# A nanobody against the strands and helices of a DUF4286 protein

A phenylalanine juts from a β-strand of the target, a DUF4286 domain-containing protein from Bacteroidales, and all three CDR loops of the starting nanobody meet at its ring.

Target: MHLINTSFHAAKPIADAIIGDVRTILMPLMTGSSLFTDIVMAEILVEVDPDCKSFTLQGKADDLNKAMEWFQHEGQEFFNGLHRRYGQNVVYFTTPMRII

Starting nanobody: QVQLVETGGGLVQAGGSLRLSCAASGNISSIVLMGWFRQAPGKQRELVAAIDLMLITQYADSVKGRFTISRDNTKGSVYLQMNSLKPEDTAVYYCAAMTGPPSPRGWKYWGRGTQVTVSS

Predicted structure:
């Protein structure tokens, strides 16, 4: 079983809009894929940069390769949209983990 | 500590192609994001492309469809394939890496840069 974590680090003025996009676009796409279970979004409460808000989106996946392929294709369209709208004001990256 | 070394820059005619390579060494297991930036004379340095551990990519609008970033996780190497080059692509290209804690300003490690010159 794997835990797929996407971290988002955004300038505060745009952070709520990005949270909204994740909730209304990315999470439904992940649910519709049937590749992910236990999908959760959470705010990171430790504030490293006072001008930024940080949050995560996590989902469990049995098949890491299919999850990676999904993020590189279906997920990639979401991330392309994010970069187009906000540019350098958001940083995101996805980390695959094994549940131990 | 992470060290980054770029190769593959040079002079090319408009419409041509180049492939940049970036080798990372040191504590490479701490890297969460790698990317390419460029800086033209008199301009601010800009992100060209970035790639994460799941191979999710980001591209500047000006290079989308022409440039491809890729990553070899086994070698810790990142590549930038640049096709259909234009004179506007002339710049010093820098490899960069982000480690924790990440932020929009958290690009901590940089290579020395490699010159790309596109002649008309």
């Amino acid at each position: 079983m794997h835990l797929i974590n996407t971290s988002f680090h955004a300038a505060k003025p745009i952070a709520d809009a990005i949270i909204g996009d994740v909730r209304t676009i990315l999470m439904p796409l992940m649910t519709g894929s049937s590749l992910f279970t236990d999908i959760v979004m959470a705010e990171i409460l430790v504030e490293v940069d006072p001008d930024c808000k940080s949050f995560t989106l996590q989902g469990k996946a049995d098949d890491l390769n299919k999850a990676m392929e999904w993020f590189q294709h279906e997920g990639q369209e979401f991330f392309n949209g994010l970069h187009r709208r906000y540019g350098q004001n958001v940083v995101y990256f996805t980390t695959p983990m094994r549940i131990i | 500590q992470v060290q980054l070394v770029e190769t593959g820059g040079g002079l090319v005619q408009a419409g041509g192609s180049l492939r940049l390579s970036c080798a990372a060494s040191g504590n490479i297991s701490s890297i969460v994001l790698m990317g390419w930036f460029r800086q033209a004379p008199g301009k601010q340095r800009e992100l060209v492309a970035a790639i994460d551990l799941m191979l999710i990519t980001q591209y500047a609008d000006s290079v989308k469809g022409r440039f491809t970033i890729s990553r070899d996780n086994t070698k810790g190497s990142v590549y930038l394939q640049m096709n259909s080059l234009k004179p506007e692509d002339t710049a010093v290209y820098y490899c960069a890496a982000m480690t924790g804690p990440p932020s929009p300003r958290g690009w901590k490690y940089w290579g020395r840069g490699t010159q790309v010159t596109v002649s008309s």

That residue is the target's F93, touched by binder V32, D52 and P102. Nearby, CDR2 lies against a helical stretch bearing the target's M68, F71 and F79. Numbering is sequential along each chain and follows no antibody scheme. Structures and binding effects alike are computed, not measured, and may be mistaken.

Each candidate is built on, and compared with, the best design so far, the parent sequence. Swapped residues are always the binder's, and their partners the target's.

## The F93 strand and the neighbouring helix

The first candidate pairs D52V with P102Q. Both original residues rest on F93, with D52 in CDR2 hydrogen-bonding to the T94 backbone and the P102 backbone in CDR3 to H9. The modelled interaction gets much weaker, and no reliable pose emerges. Valine cannot supply aspartate's side-chain hydrogen bond, which may contribute.

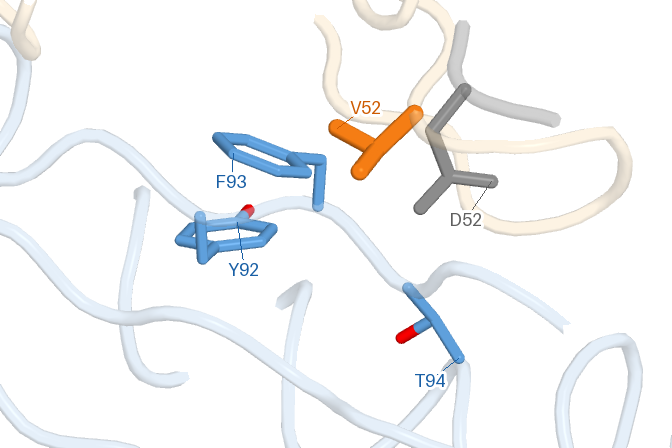
D52V beside target Y92, F93 and T94, with the old side chain gray, the new one orange and target residues blue. Each close-up shows one of several predicted models, with close polar atoms joined by dashes; only those that persist from model to model count as bonds in the text.

I56A and Y59F alter an isoleucine lying against F71, F79 and T94 and a tyrosine whose backbone bonds to H83. The pair is predicted to be harmful, leaving the binder's placement uncertain. Alanine is probably too short to cover those aromatic rings.

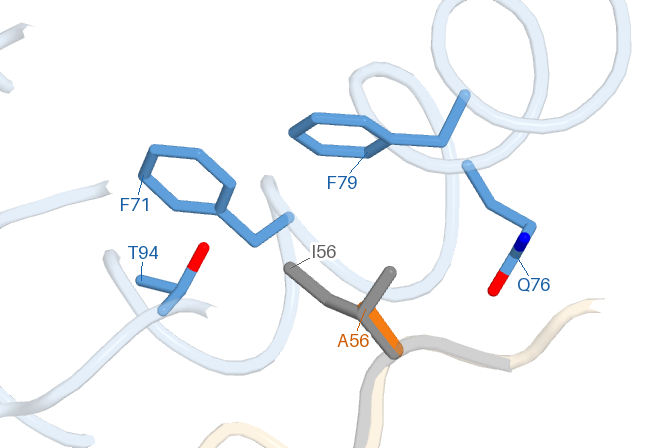
I56A with target F71, Q76, F79 and T94.

Next come L53F, I56F and P102L. L53 only grazes T94, T95 and P96, while I56 meets the helix phenylalanines and P102 meets H9 and F93. The modelled interaction probably gets weaker. Without a dependable pose, crowding by the added rings is only a guess.

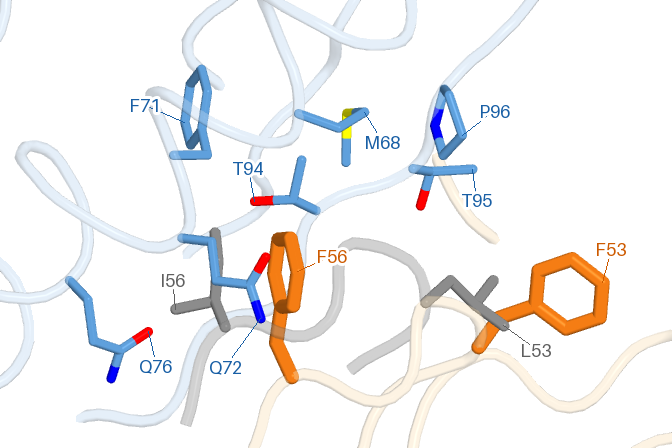
I56F and L53F among target M68, F71, Q76, T94 and P96.

L53P, M54F and S103G change the lightly engaged L53, a methionine nestled among M68, F71, T94 and P96, and a CDR3 serine brushing H9, D49 and V91. Together they are predicted to be harmful, and the binder finds no clear position. Proline may distort CDR2 just where the backbone of residue 54 bonds to Q72.

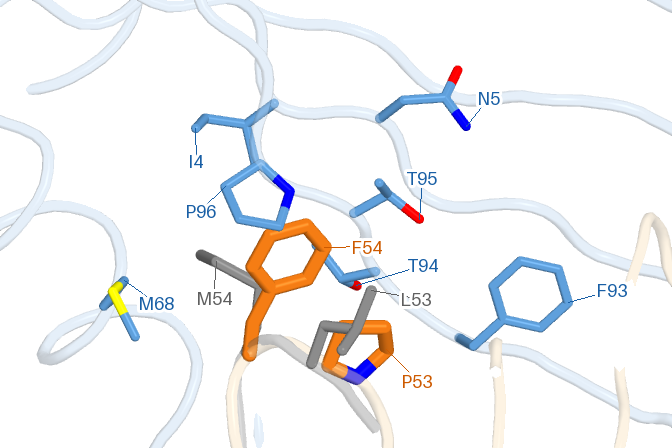
M54F and L53P near target I4, M68, T94 and P96.

L53N comes with M98L, in CDR3, where methionine leans on V91. The modelled interaction is about unchanged. L98 keeps that contact and N53 skims T94, while M54 trades F71 for I4 and I56 loses F79. Leucine seems an adequate hydrophobic substitute, but neither swap is kept.

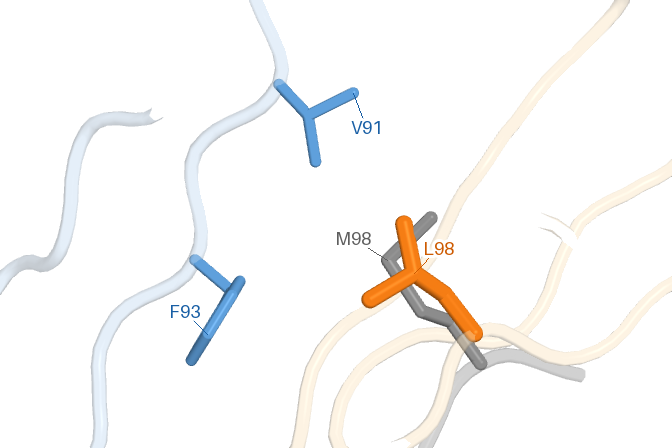
M98L beside target V91 and F93.

L53S and T57H replace the same peripheral leucine and a threonine that bonds to Q76 through both backbone and side chain. They are predicted to be harmless but bring no gain, so the parent sequence stays. S53 bonds to the T94 backbone, and H57 retains the Q76 bonds while lying against that glutamine. Position 53 apparently need not be hydrophobic.

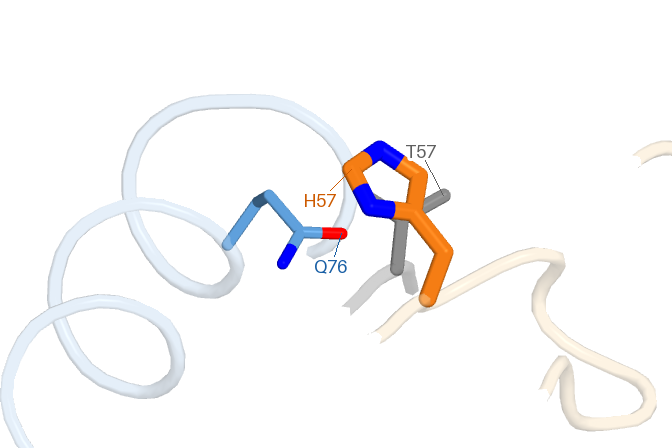
T57H with target Q76.

V32A, M54V and Y59T shrink the CDR1 contact with F93, the methionine beside M68 and F71, and the tyrosine at H83. The modelled interaction gets stronger, and this becomes the parent sequence. A32 still reaches F93, V54 gives up F71, and T59 only brushes H83. Meanwhile binder Q58 gains packing and a hydrogen bond with H83, and the backbone of framework L47 bonds to Q88. Smaller side chains may let the binder settle differently, though no single swap can take the credit.

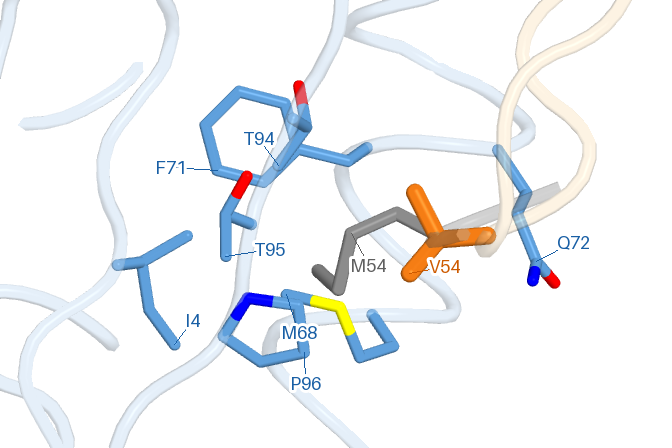
M54V among target M68, F71, Q72, T94 and P96.

## CDR3 and the face of the strands

P104W and R105N both fall in CDR3. In the parent sequence, P104 touches the target's H9, A10, C52 and N89, and R105 forms salt bridges with D49 and D51. The pair is predicted to be helpful and is carried forward. The pose shifts, placing W104 on the target's S7, I44 and S54 and bringing binder M98 onto F93. N105 merely grazes V48, and binder P101 and P102 lose their packing. The broad indole plausibly makes up for the lost salt bridges.

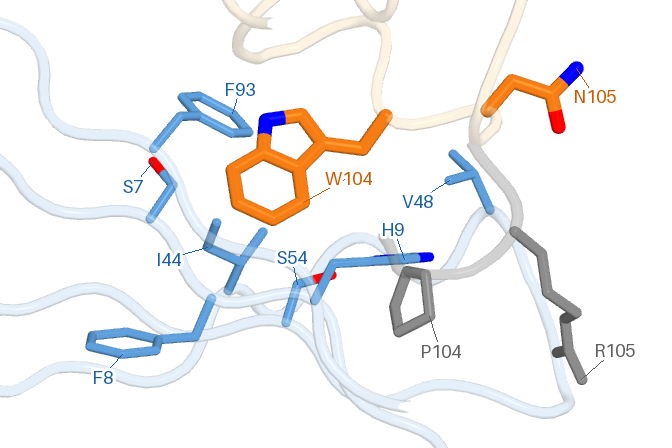
P104W and R105N with target S7, H9, I44, V48 and S54.

D52M, V54H and T57Y alter the aspartate bonded to T94, the valine on M68, T94 and P96, and the threonine bonded to Q76. The modelled interaction becomes far weaker, with no trustworthy pose. Losing the carboxylate and putting a polar ring in a greasy patch could both matter.

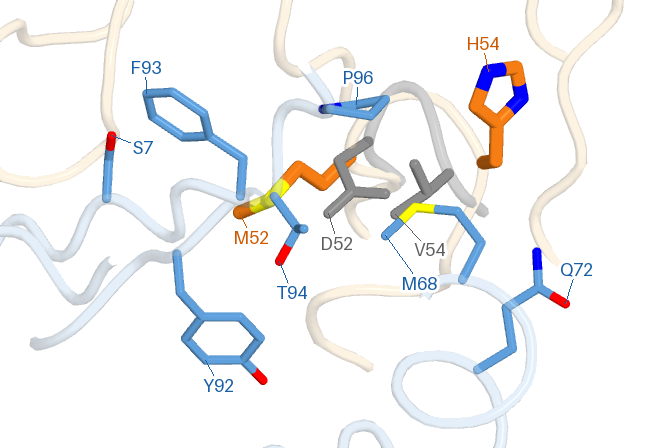
V54H and D52M near target M68, Q72, F93, T94 and P96.

Another candidate combines D52T, M98Y and W104Y. D52 holds the T94 backbone, M98 covers V91 and F93, and W104 spans the target's S7, I44 and S54. The set is predicted to be very harmful, and the binding geometry is unresolved. Threonine's hydroxyl may be a poor substitute for the longer, charged aspartate.

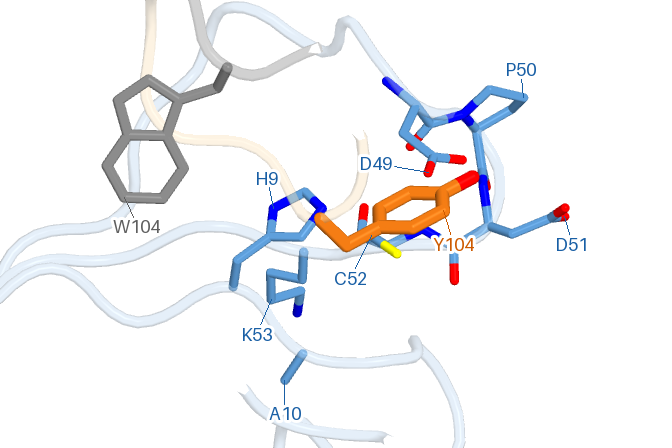
W104Y near target H9, A10, D49 and C52.

V54Y, T57N and M98Y revisit the contacts with the M68 patch, Q76 and the V91–F93 surface, respectively. Here the modelled interaction gets weaker. In a shifted pose, Y54 loses T94, the N57 backbone bonds to Q76 and Y92, and Y98 keeps its partners. Binder Q58 loses a bond to G87, while CDR3 picks up V48 and D49. These mixed changes do not clearly explain the result.

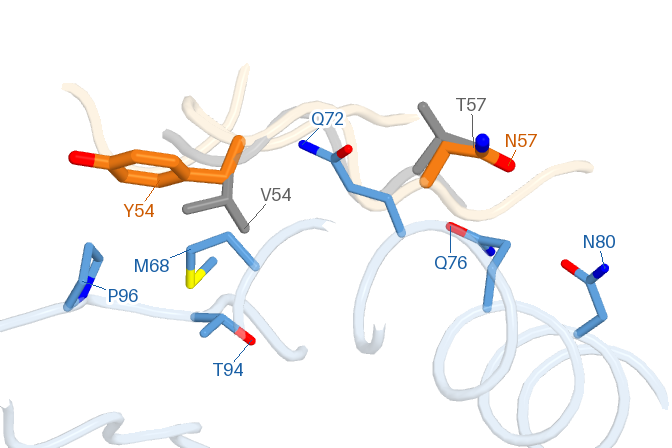
V54Y and T57N with target M68, Q72, Q76, T94 and P96.

## CDR2 from M68 to H83

A32V restores valine where alanine touches F93, and V54W enlarges the residue on M68, T94 and P96. The modelled interaction strengthens, and both swaps enter the parent sequence. V32 stays on F93, while W54 keeps valine's partners and adds the target's I4, L64, A67 and F71. CDR3 also gains hydrogen bonds to S7 and H9. Fuller coverage of the hydrophobic patch is a likely contributor, although the swaps are not tested separately.

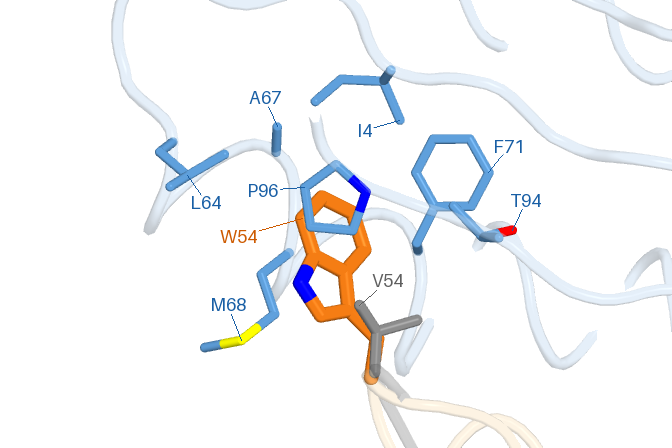
V54W among target I4, L64, A67, M68, F71 and P96.

I56G, T59I and P101S change the isoleucine on F71 and F79, a threonine whose backbone now bonds to H83, and a proline with no lasting partner. The predicted effect is very harmful, and no convincing pose remains. Glycine leaves nothing to cover the rings and may also loosen CDR2.

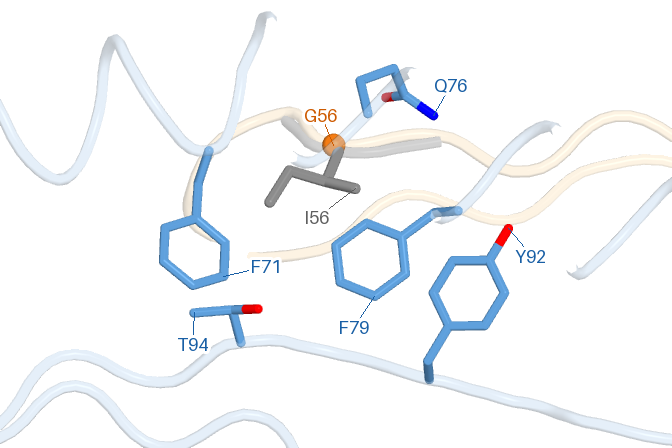
I56G with target F71, Q76, F79 and Y92.

W54M, Q58R and T59Y replace the tryptophan spread across the M68 patch, a glutamine that touches Y92 and bonds to H83 and the V90 backbone, and the threonine at H83. The modelled interaction gets stronger, making this the parent sequence. M54 covers less than tryptophan but keeps F71, and Y59 retains the backbone bond to H83. R58 lies along H83 and Y92 and bonds to the Y92 backbone, while binder M98 regains V91. Arginine's long, flat-ended side chain may suit these rings, though its contribution is not isolated.

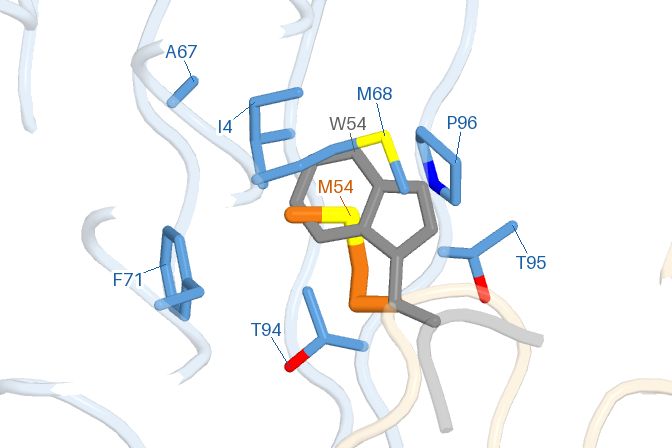
W54M among target I4, A67, M68, F71, T94 and P96.

I56H, R58G and Y59K rewrite the stretch that contacts F71, F79, Y92 and H83. This combination is predicted to be very harmful. The binder adopts a different pose, with H56 just brushing V46 and neither G58 nor K59 holding a partner. Removing so much packing probably dislodges CDR2.

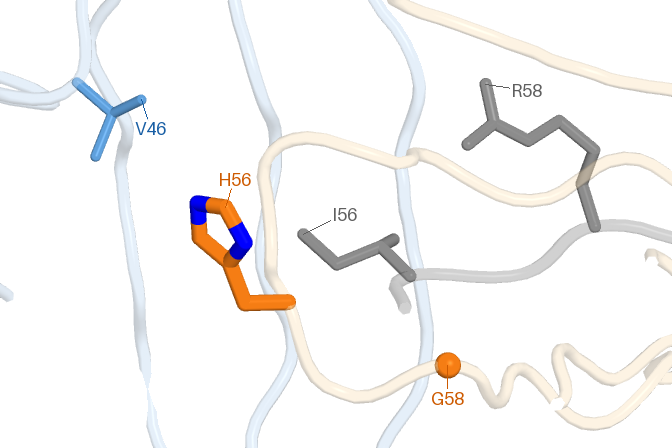
I56H and R58G with target V46.

D52L, I56L and G100P affect the aspartate at F93 and T94, the isoleucine on F71 and F79, and a CDR3 glycine without a regular contact. The modelled interaction is much weaker, and its geometry uncertain. Leucine at 52 cannot make aspartate's hydrogen bond, though altered branching at 56 or a stiffer CDR3 could also contribute.

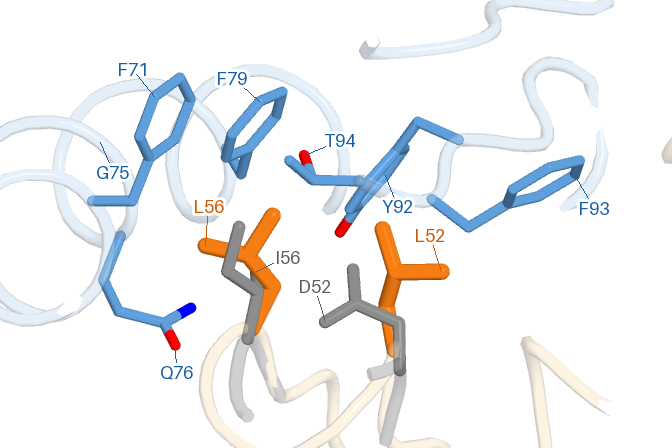
I56L and D52L near target F71, F79, F93 and T94.

Y59L and P102T replace the tyrosine whose backbone bonds to H83 and a proline that no longer has a steady partner. They are predicted to be harmful. L59 only skims H83, T102 grazes H9 and V48, and binder L53 gains contact with P96. The lost backbone bond or a more flexible CDR3 may be responsible.

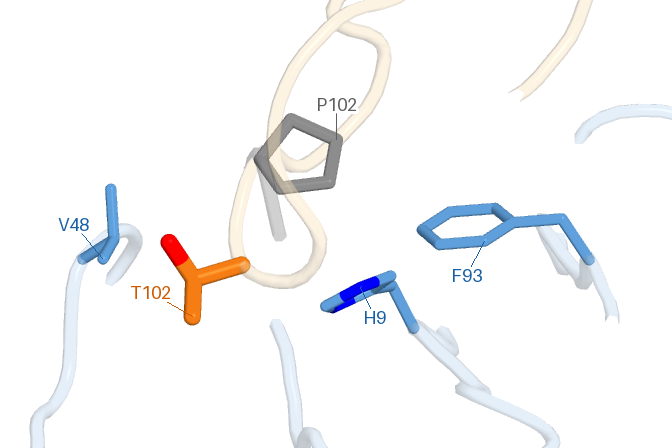
P102T beside target H9, V48 and F93.

## The interface as a whole

The best design is the parent sequence produced by W54M, Q58R and T59Y, and its modelled interaction is far stronger than the starting nanobody's. Positions 32, 54 and 59 have returned to their original residues, leaving Q58R, P104W and R105N as the net changes.

Final nanobody: QVQLVETGGGLVQAGGSLRLSCAASGNISSIVLMGWFRQAPGKQRELVAAIDLMLITRYADSVKGRFTISRDNTKGSVYLQMNSLKPEDTAVYYCAAMTGPPSWNGWKYWGRGTQVTVSS

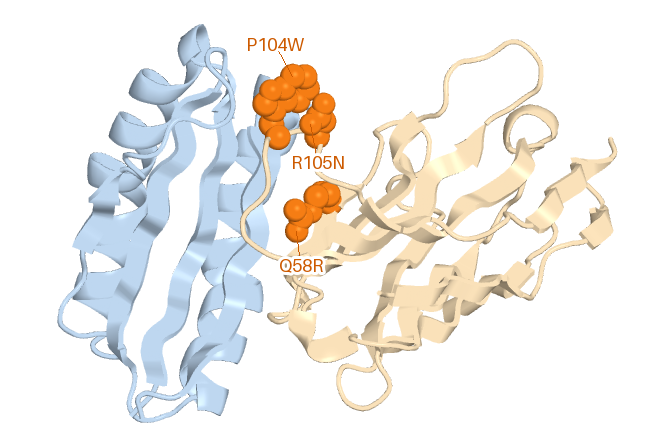
The final complex, with the target pale blue, the binder pale orange and side chains that differ from the start as orange spheres.

The predictions favor a binder anchored through CDR2, with aspartate at 52 bonding to the target's T94 backbone and isoleucine at 56 against F71 and F79. Position 54 suits a hydrophobic side chain on M68 and P96. Methionine, valine and tryptophan all appear in improved candidates, whereas phenylalanine, tyrosine and histidine appear only in poorer ones. Threonine or histidine at 57 serves Q76, and R58 and Y59 extend the interface to H83. On the strands, the predictions favor nonpolar residues at binder positions 32, 33 and 98 around F93, and tryptophan at 104 near H9, accompanied by asparagine at 105.

Position 53 tolerates small polar residues. The swaps to avoid are those of binder D52 and I56 and, more tentatively, P102. Every candidate that replaces one of them is predicted to fare worse, or probably worse, although each also carries other swaps.